# Interface mutations in an antibody Fv against a Bacillota mRNA interferase

The starting design is an antibody Fv modelled against a helix and the adjoining strand and loops of an mRNA interferase from Bacillota.

Target sequence: MVNKWEIYFCNLNPTQGSEQQGKRPVLVISNDAVNHVLPVSTVLPLSSVKAGHKVYPTEVFLSSKTSGLPKDSVAMCQQIRTLSHDRFENLVSTLQDVDLQDEIKEALRQYLEL

Starting design: VH: QVQLQESGPGLVKPSETLSLTCTVSGFSMEDSRLHWVRQAPGKGLEWLGVIQYVGETHYNTPFTSRLTISVDTSKNQFSLKLSSVTAADTAVYYCARLGRYGSSHWGQGTLVTVSS VL: EIVLTQSPDFQSVTPKEKVTITCRASQSIDSFLHWYQQKPDQSPKLLIKHASRLQSGIPSRFSGSGSGTDFTLTINSLEAEDAATYYCQQSYSYPVTFGQGTKLEIK

Predicted structure:
Amino acid sequence: MVNKWEIYFCNLNPTQGSEQQGKRPVLVISNDAVNHVLPVSTVLPLSSVKAGHKVYPTEVFLSSKTSGLPKDSVAMCQQIRTLSHDRFENLVSTLQDVDLQDEIKEALRQYLEL
Amino acid sequence: QVQLQESGPGLVKPSETLSLTCTVSGFSMEDSRLHWVRQAPGKGLEWLGVIQYVGETHYNTPFTSRLTISVDTSKNQFSLKLSSVTAADTAVYYCARLGRYGSSHWGQGTLVTVSS
Amino acid sequence: EIVLTQSPDFQSVTPKEKVTITCRASQSIDSFLHWYQQKPDQSPKLLIKHASRLQSGIPSRFSGSGSGTDFTLTINSLEAEDAATYYCQQSYSYPVTFGQGTKLEIK
């Protein structure tokens, strides 16, 4: 059962062009009413970053400590994607920091002009 | 629950270095923009600087030669050092976690008086 | 550096009246403008984030509006507890800057 704010590894292939590809961690941003009823959920892919990475307005930085991932990463609003539950593999963690949840919501609102 | 608390000496002599520590809990410092802000008695809020993502610093222009902000993630602390202080540096000093989109948590503030 | 100019500097108001405080930025800051309330001997308290988003736990009589250079904090039906100093703050670029403050007193 997929829940909002959970981080999973998902297989993003097949993809085209500049879409994020491969097996990657993703952050679930769809609400649980939808997550539990539909066979799909909407996510933000996470991409690892190195020291000195400039965090862009469409990204939210998540430390390895917070994400439970081995490396620091950014959640990428510009790579928002809806995935079949069949693509979801192991659960990594749940994002519990309310300020970071709000930052993700506000970054999405800005990106989507909502 | 997010908490920030300032600590350090309340009295500093002129020309010496003002040194404050902010102890934090309830969040990861690595994910945070951690700020120092001060307020002279009866005056407005003055931004001093930020340390973000445990390394990147930005200082307000008047303070670039005197201010150092540093972090110790193992102790859940970040610190302010302001060198060569004068009476004009007398203020309440706040530490804060401030997000780009406005999330905001502040310490209670600590008064530092610069006097002989 | 982005200068934030608040208006008015001071206002004495009757309870239940509508209060409007403005903040003008020296250049466009999109919606990266936040409003704080500060009472004597207290740290600043967030009211409105990102121009118009009411902070959790803040009474609905507070609202914010604007984008670009002109921003407004509105208090509908002022209450006695709203006597305080109000600050706008921008997070568009470093250095972070605050407005000079608006002091509200109750008649």

Numbering runs sequentially along each chain; antibody residues are labelled heavy or light. CDR-H3 and light-chain residues in and beside CDR-L2 follow the largely acidic target helix from D99 to Q110. CDR-H1 sits at target S63 and T66, while CDR-H2 rests against target V55 and F61. All structures and binding changes are computed predictions, not measurements. Each mutant is compared with the parent sequence, the best design up to that point.

## CDR-H3 and CDR-H1 at the acidic helix

The first mutant combines heavy R33W, Y101R and H105Y. In the parent sequence, heavy R33 forms a salt bridge with target E103, heavy Y101 lies against target E106, A107 and Q110, and heavy H105 hydrogen-bonds to target D99. In terms of predicted binding, the combination is a large step backward. No reliable pose emerges, so new contacts cannot be assigned. Disturbing several links to one helix may be responsible.

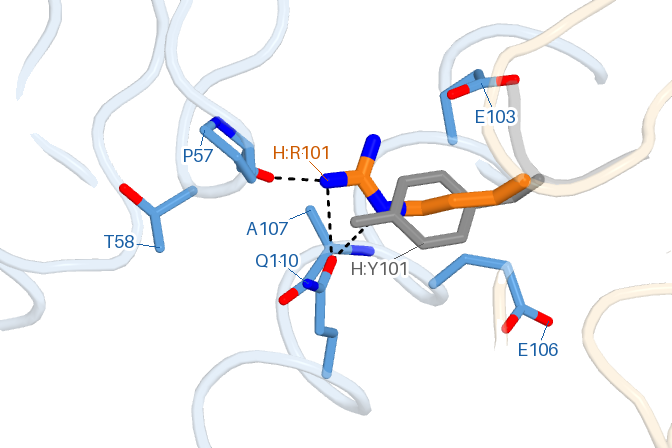
Heavy Y101R is shown near target E103, E106 and Q110, with the old side chain gray, the new one orange and target residues blue. Only one of the repeated predictions is pictured each time, with dashes for its possible hydrogen bonds; the text counts only contacts that most of the models share.

Heavy E30D, R33Y and S103G alter, respectively, a glutamate that grazes target F61, S63 and K65, the arginine paired with target E103, and a serine resting on target D99. Carrying these mutations, the modelled complex appears less stable than that of the parent sequence. Heavy D30 gains a salt bridge to target K65, but heavy Y33 has no lasting contact and heavy G103 only brushes target E103. Losses at the helix probably outweigh the new charge pair.

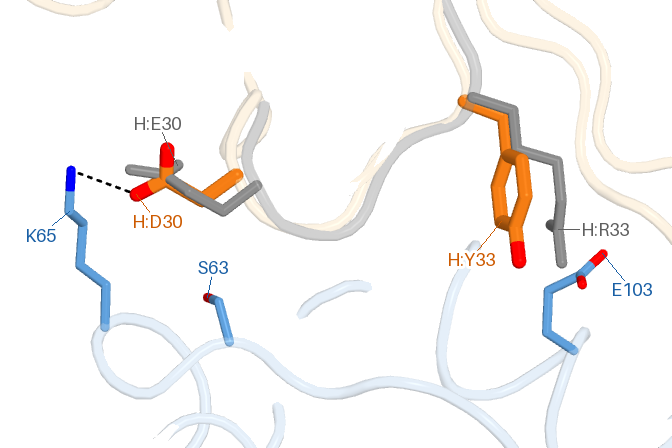
Heavy E30D and R33Y are shown with target S63, K65 and E103.

Heavy R97H replaces an arginine that forms salt bridges with target D97 and D99. Set against the parent sequence, this mutant is predicted to bind worse. The histidine hydrogen-bonds to target D99 but, being shorter and mostly uncharged, probably cannot replace the attraction to both carboxylates.

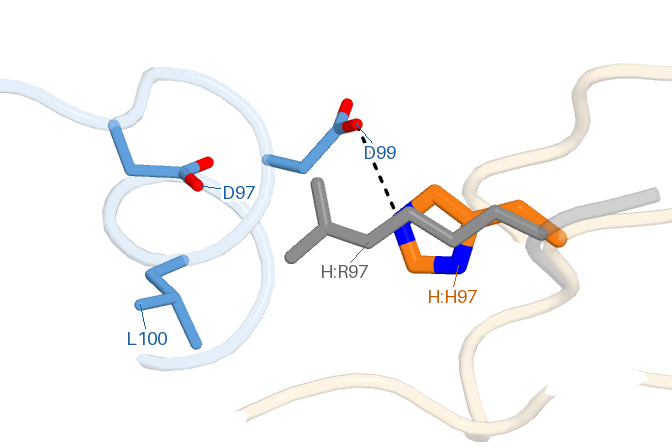
Heavy R97H is shown with target D97, D99 and L100.

Heavy S103T adds a methyl group to the serine lying against target D99. Should this mutation be made, recognition of the target is expected to improve. The threonine keeps that contact, packs against target E103 and hydrogen-bonds to it through both backbone and side chain. Heavy R100 gains contacts with target V55 and P57, although heavy R33 loses its salt bridge. The branched side chain may steady the loop against the helix. The mutation is carried forward.

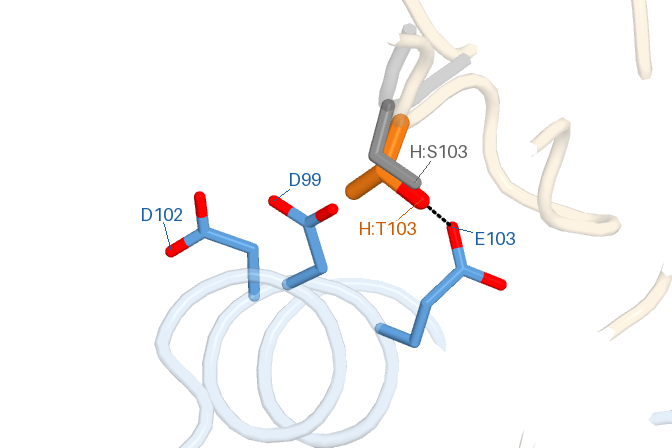
Heavy S103T is shown with target D99, D102 and E103.

## The light-chain edge and the heavy-chain loops

Heavy E30N is combined with light F32S and R53Q. Heavy E30 makes only glancing contacts, whereas light F32 rests on target Q110, and light R53 pairs with target E106 while lying close to the like-charged target R109. With these mutations, predicted binding weakens sharply. The Fv cannot be placed with confidence. Loss of the light-chain ring and salt bridge is a plausible cause, though neither is tested alone.

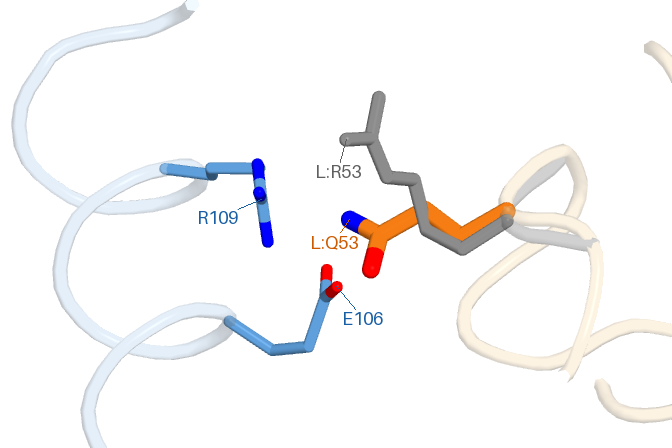
Light R53Q is shown near target E106 and R109, with the mutant overlaid on the earlier design's pose.

The next mutant carries heavy E30D, Y53F and T103G, changing the peripheral glutamate, the tyrosine on target V55 and F61, and the threonine on target D99 and E103. This set lowers predicted affinity. Heavy D30 again pairs with target K65 and heavy F53 preserves the ring's contacts, but heavy G103 has no stable partner, and heavy R100 and G102 lose hydrogen bonds. The flexible glycine probably loosens CDR-H3, even though heavy R33 regains its salt bridge.

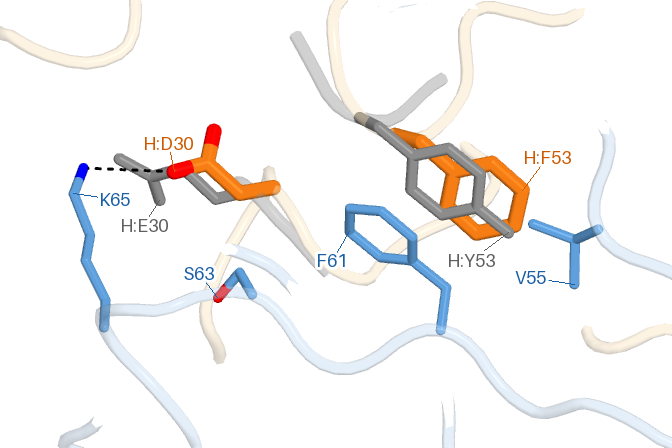
Heavy Y53F and E30D are shown with target V55, F61, S63 and K65.

Heavy D31E and Y101R come together with light F32Y. Heavy D31 hydrogen-bonds to target S63 and T66, heavy Y101 spans the helix from target E103 to Q110, and light F32 also meets target Q110. For computed binding, this is a major step back from the parent sequence. No dependable pose is found, so contacts cannot apportion the loss among the mutations.

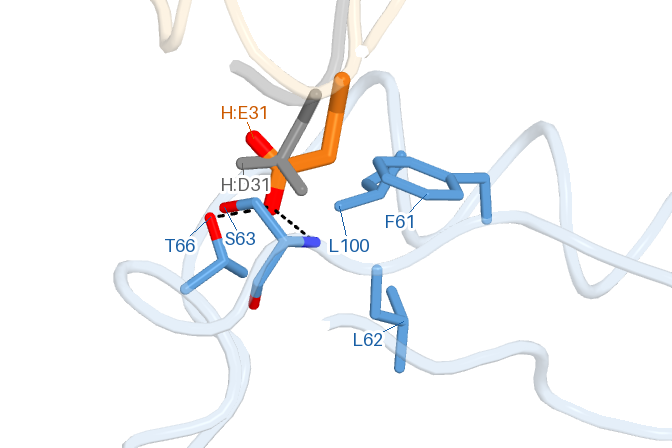
Heavy D31E is shown with target L62, S63, T66 and L100.

## Individual positions in CDR-H1 and CDR-H3

Heavy E30T changes only the glutamate that skims target F61, S63 and K65. With threonine here, the predicted complex appears less stable. The new residue hydrogen-bonds to target S63, so the contacts do not explain the decline.

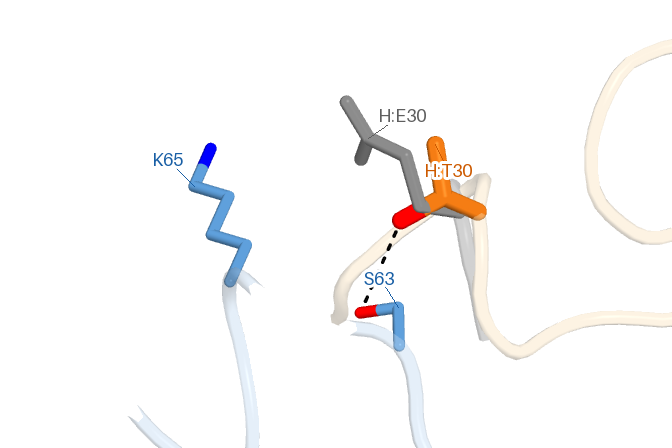
Heavy E30T is shown with target S63 and K65.

Heavy Y101R, now alone, replaces the ring covering target E103, E106, A107 and Q110. Relative to the parent sequence, modelled binding is far worse. The arginine forms a salt bridge with target E103 but no longer packs against it or target Q110, and neighbouring heavy R100 and G102 lose hydrogen bonds. Although this helix is acidic, a broad aromatic face seems to suit the spot better than a complementary charge.

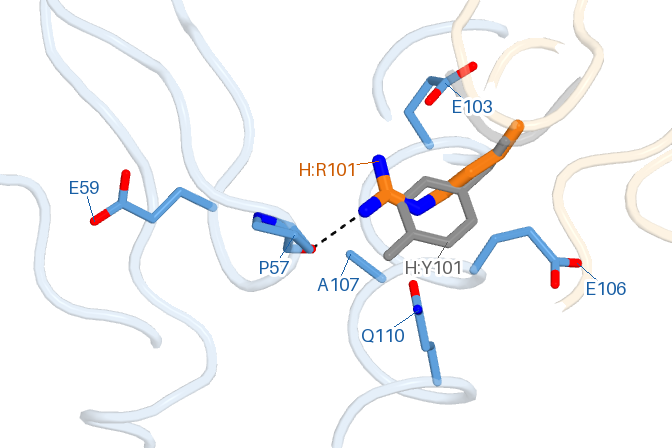
Heavy Y101R is shown with target P57, E103, E106, A107 and Q110.

Heavy R97M removes the charge that engages target D97 and D99. If this mutation is made, recognition is predicted to deteriorate. Methionine lies against target D99 but cannot form salt bridges. Together with the histidine mutant, this suggests that the position needs positive charge and that length alone is insufficient.

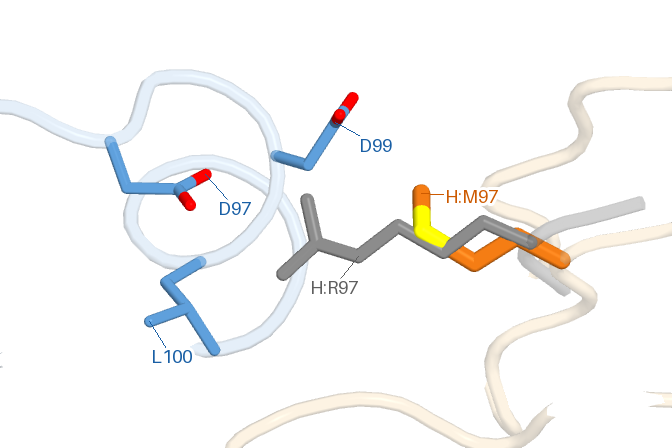
Heavy R97M is shown with target D97, D99 and L100.

Heavy D31Y replaces the aspartate that hydrogen-bonds to target S63 and T66 and nestles against target L100. With tyrosine, computed binding weakens greatly. The mutant has no trustworthy pose; the ring is probably too bulky for this small polar site and unable to reproduce its hydrogen bonds.

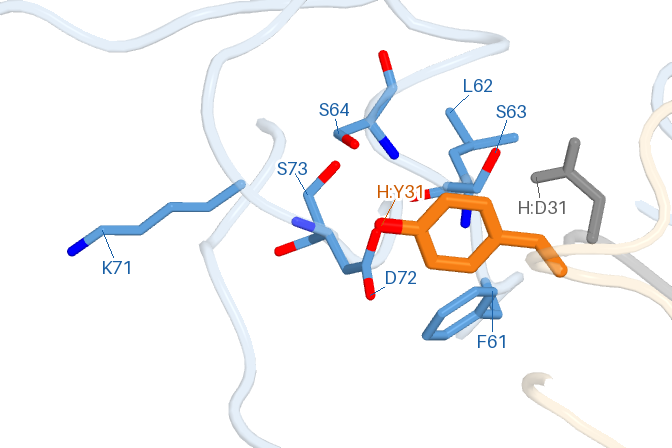
Heavy D31Y is shown near target F61, L62, S63 and D72, with the mutant overlaid on the earlier design's pose.

Heavy S28T enlarges a serine in only marginal contact with target S63, K65 and T66. The mutation improves predicted affinity. Threonine settles against target K65 with no other contact changing, so its extra methyl group probably fills a gap at the rim. This mutant becomes the parent sequence.

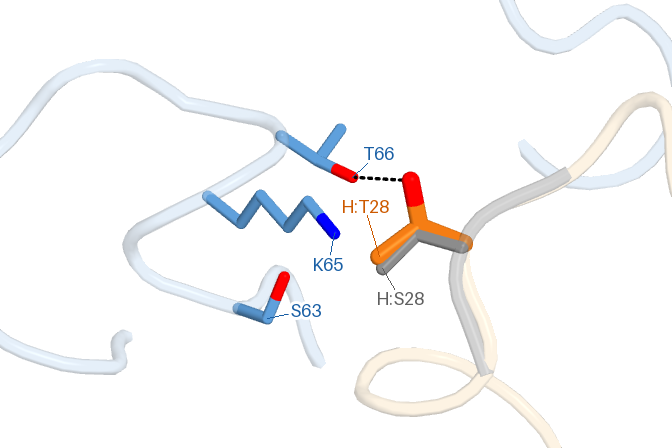
Heavy S28T is shown with target S63, K65 and T66.

## CDR-H2 and CDR-H1 around the target strand

Heavy Q52I changes a glutamine with no persistent target contact. In terms of predicted binding, it is neither a clear gain nor a clear loss. Isoleucine likewise finds no partner, which may explain the result, although heavy D31 and Y53 lose some packing. The parent sequence keeps glutamine.

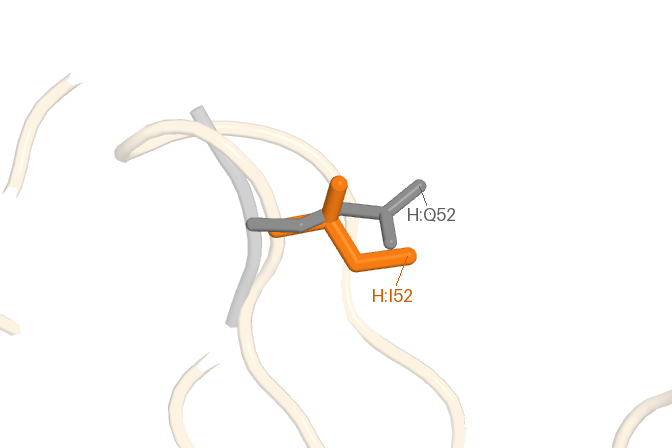
Heavy Q52I is shown with no target residue near enough to draw.

Heavy Y53T and G55E are combined with light S31K. Heavy Y53 rests on target V55 and F61, heavy G55 has no regular contact, and light S31 grazes target Q110. Carrying these mutations, the modelled complex appears more stable. Heavy T53 retains target F61, while heavy E55 lies against target K54 and V55 and hydrogen-bonds to the latter's backbone. Between them, heavy V54 gains a backbone-to-backbone hydrogen bond with target G52 and packs against target H53 and F61. Light K31 remains marginal. A closer fit of CDR-H2 is the likely reason, but no mutation can be credited individually. All three are carried forward.

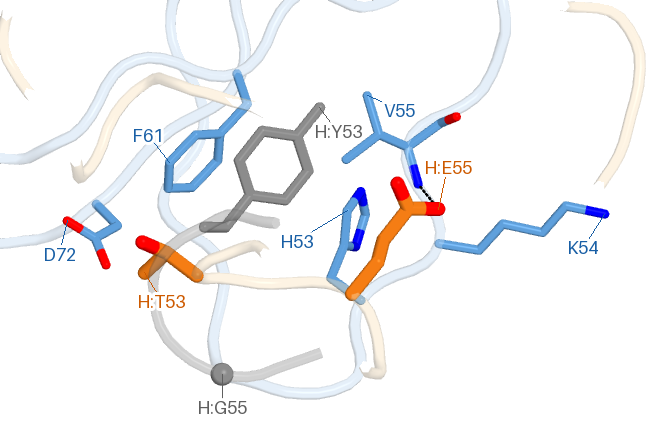
Heavy Y53T and G55E are shown with target H53, K54, V55 and F61.

Heavy D31A removes the carboxylate bonded to target S63 and T66. Compared with the parent sequence, predicted binding is much worse. Alanine scarcely reaches target S63, T66 and L100, and heavy T53 and V54 also lose packing. Since both smaller and larger replacements fare poorly, the site appears to depend on aspartate's particular reach and hydrogen bonding.

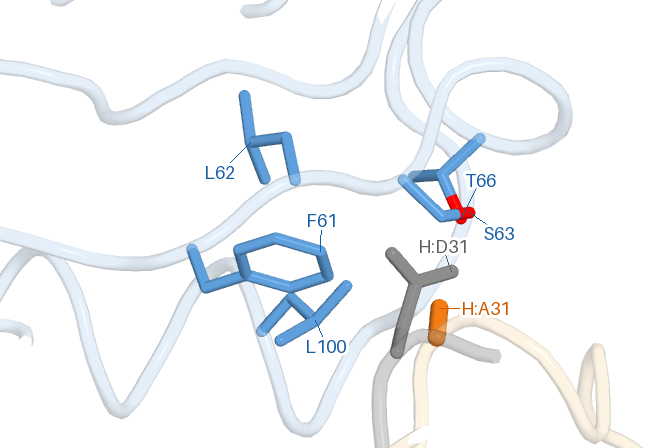
Heavy D31A is shown with target F61, S63, T66 and L100.

## The whole interface

The best design carries heavy S28T, Y53T, G55E and S103T with light S31K. Its interface is modelled with confidence, and its predicted binding is far better than that of the starting design.

Final design: VH: QVQLQESGPGLVKPSETLSLTCTVSGFTMEDSRLHWVRQAPGKGLEWLGVIQTVEETHYNTPFTSRLTISVDTSKNQFSLKLSSVTAADTAVYYCARLGRYGTSHWGQGTLVTVSS VL: EIVLTQSPDFQSVTPKEKVTITCRASQSIDKFLHWYQQKPDQSPKLLIKHASRLQSGIPSRFSGSGSGTDFTLTINSLEAEDAATYYCQQSYSYPVTFGQGTKLEIK

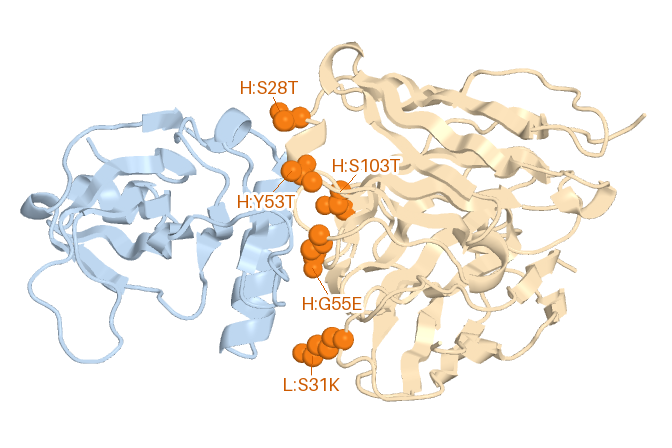
The final complex is shown with the target pale blue, the antibody pale orange and side chains that differ from the start as orange spheres.

Along the target helix, the predictions favor arginine at heavy 97 to pair with target D97 and D99, tyrosine at heavy 101 to cover target E103 to Q110, and threonine at heavy 103 to engage target E103. They strongly favor aspartate at heavy 31 for target S63 and T66, and prefer threonine at heavy 28 beside target K65. Support for heavy T53 and E55 near the target's G52–V55 loop, and for retaining light F32 and R53, comes only from combined mutations. The predictions disfavor shrinking or enlarging heavy D31, neutralizing heavy R97, trading the heavy Y101 ring for arginine, placing threonine at heavy 30 and, probably, placing glycine at heavy 103. In these models, a new salt bridge does not make up for lost packing and hydrogen bonds.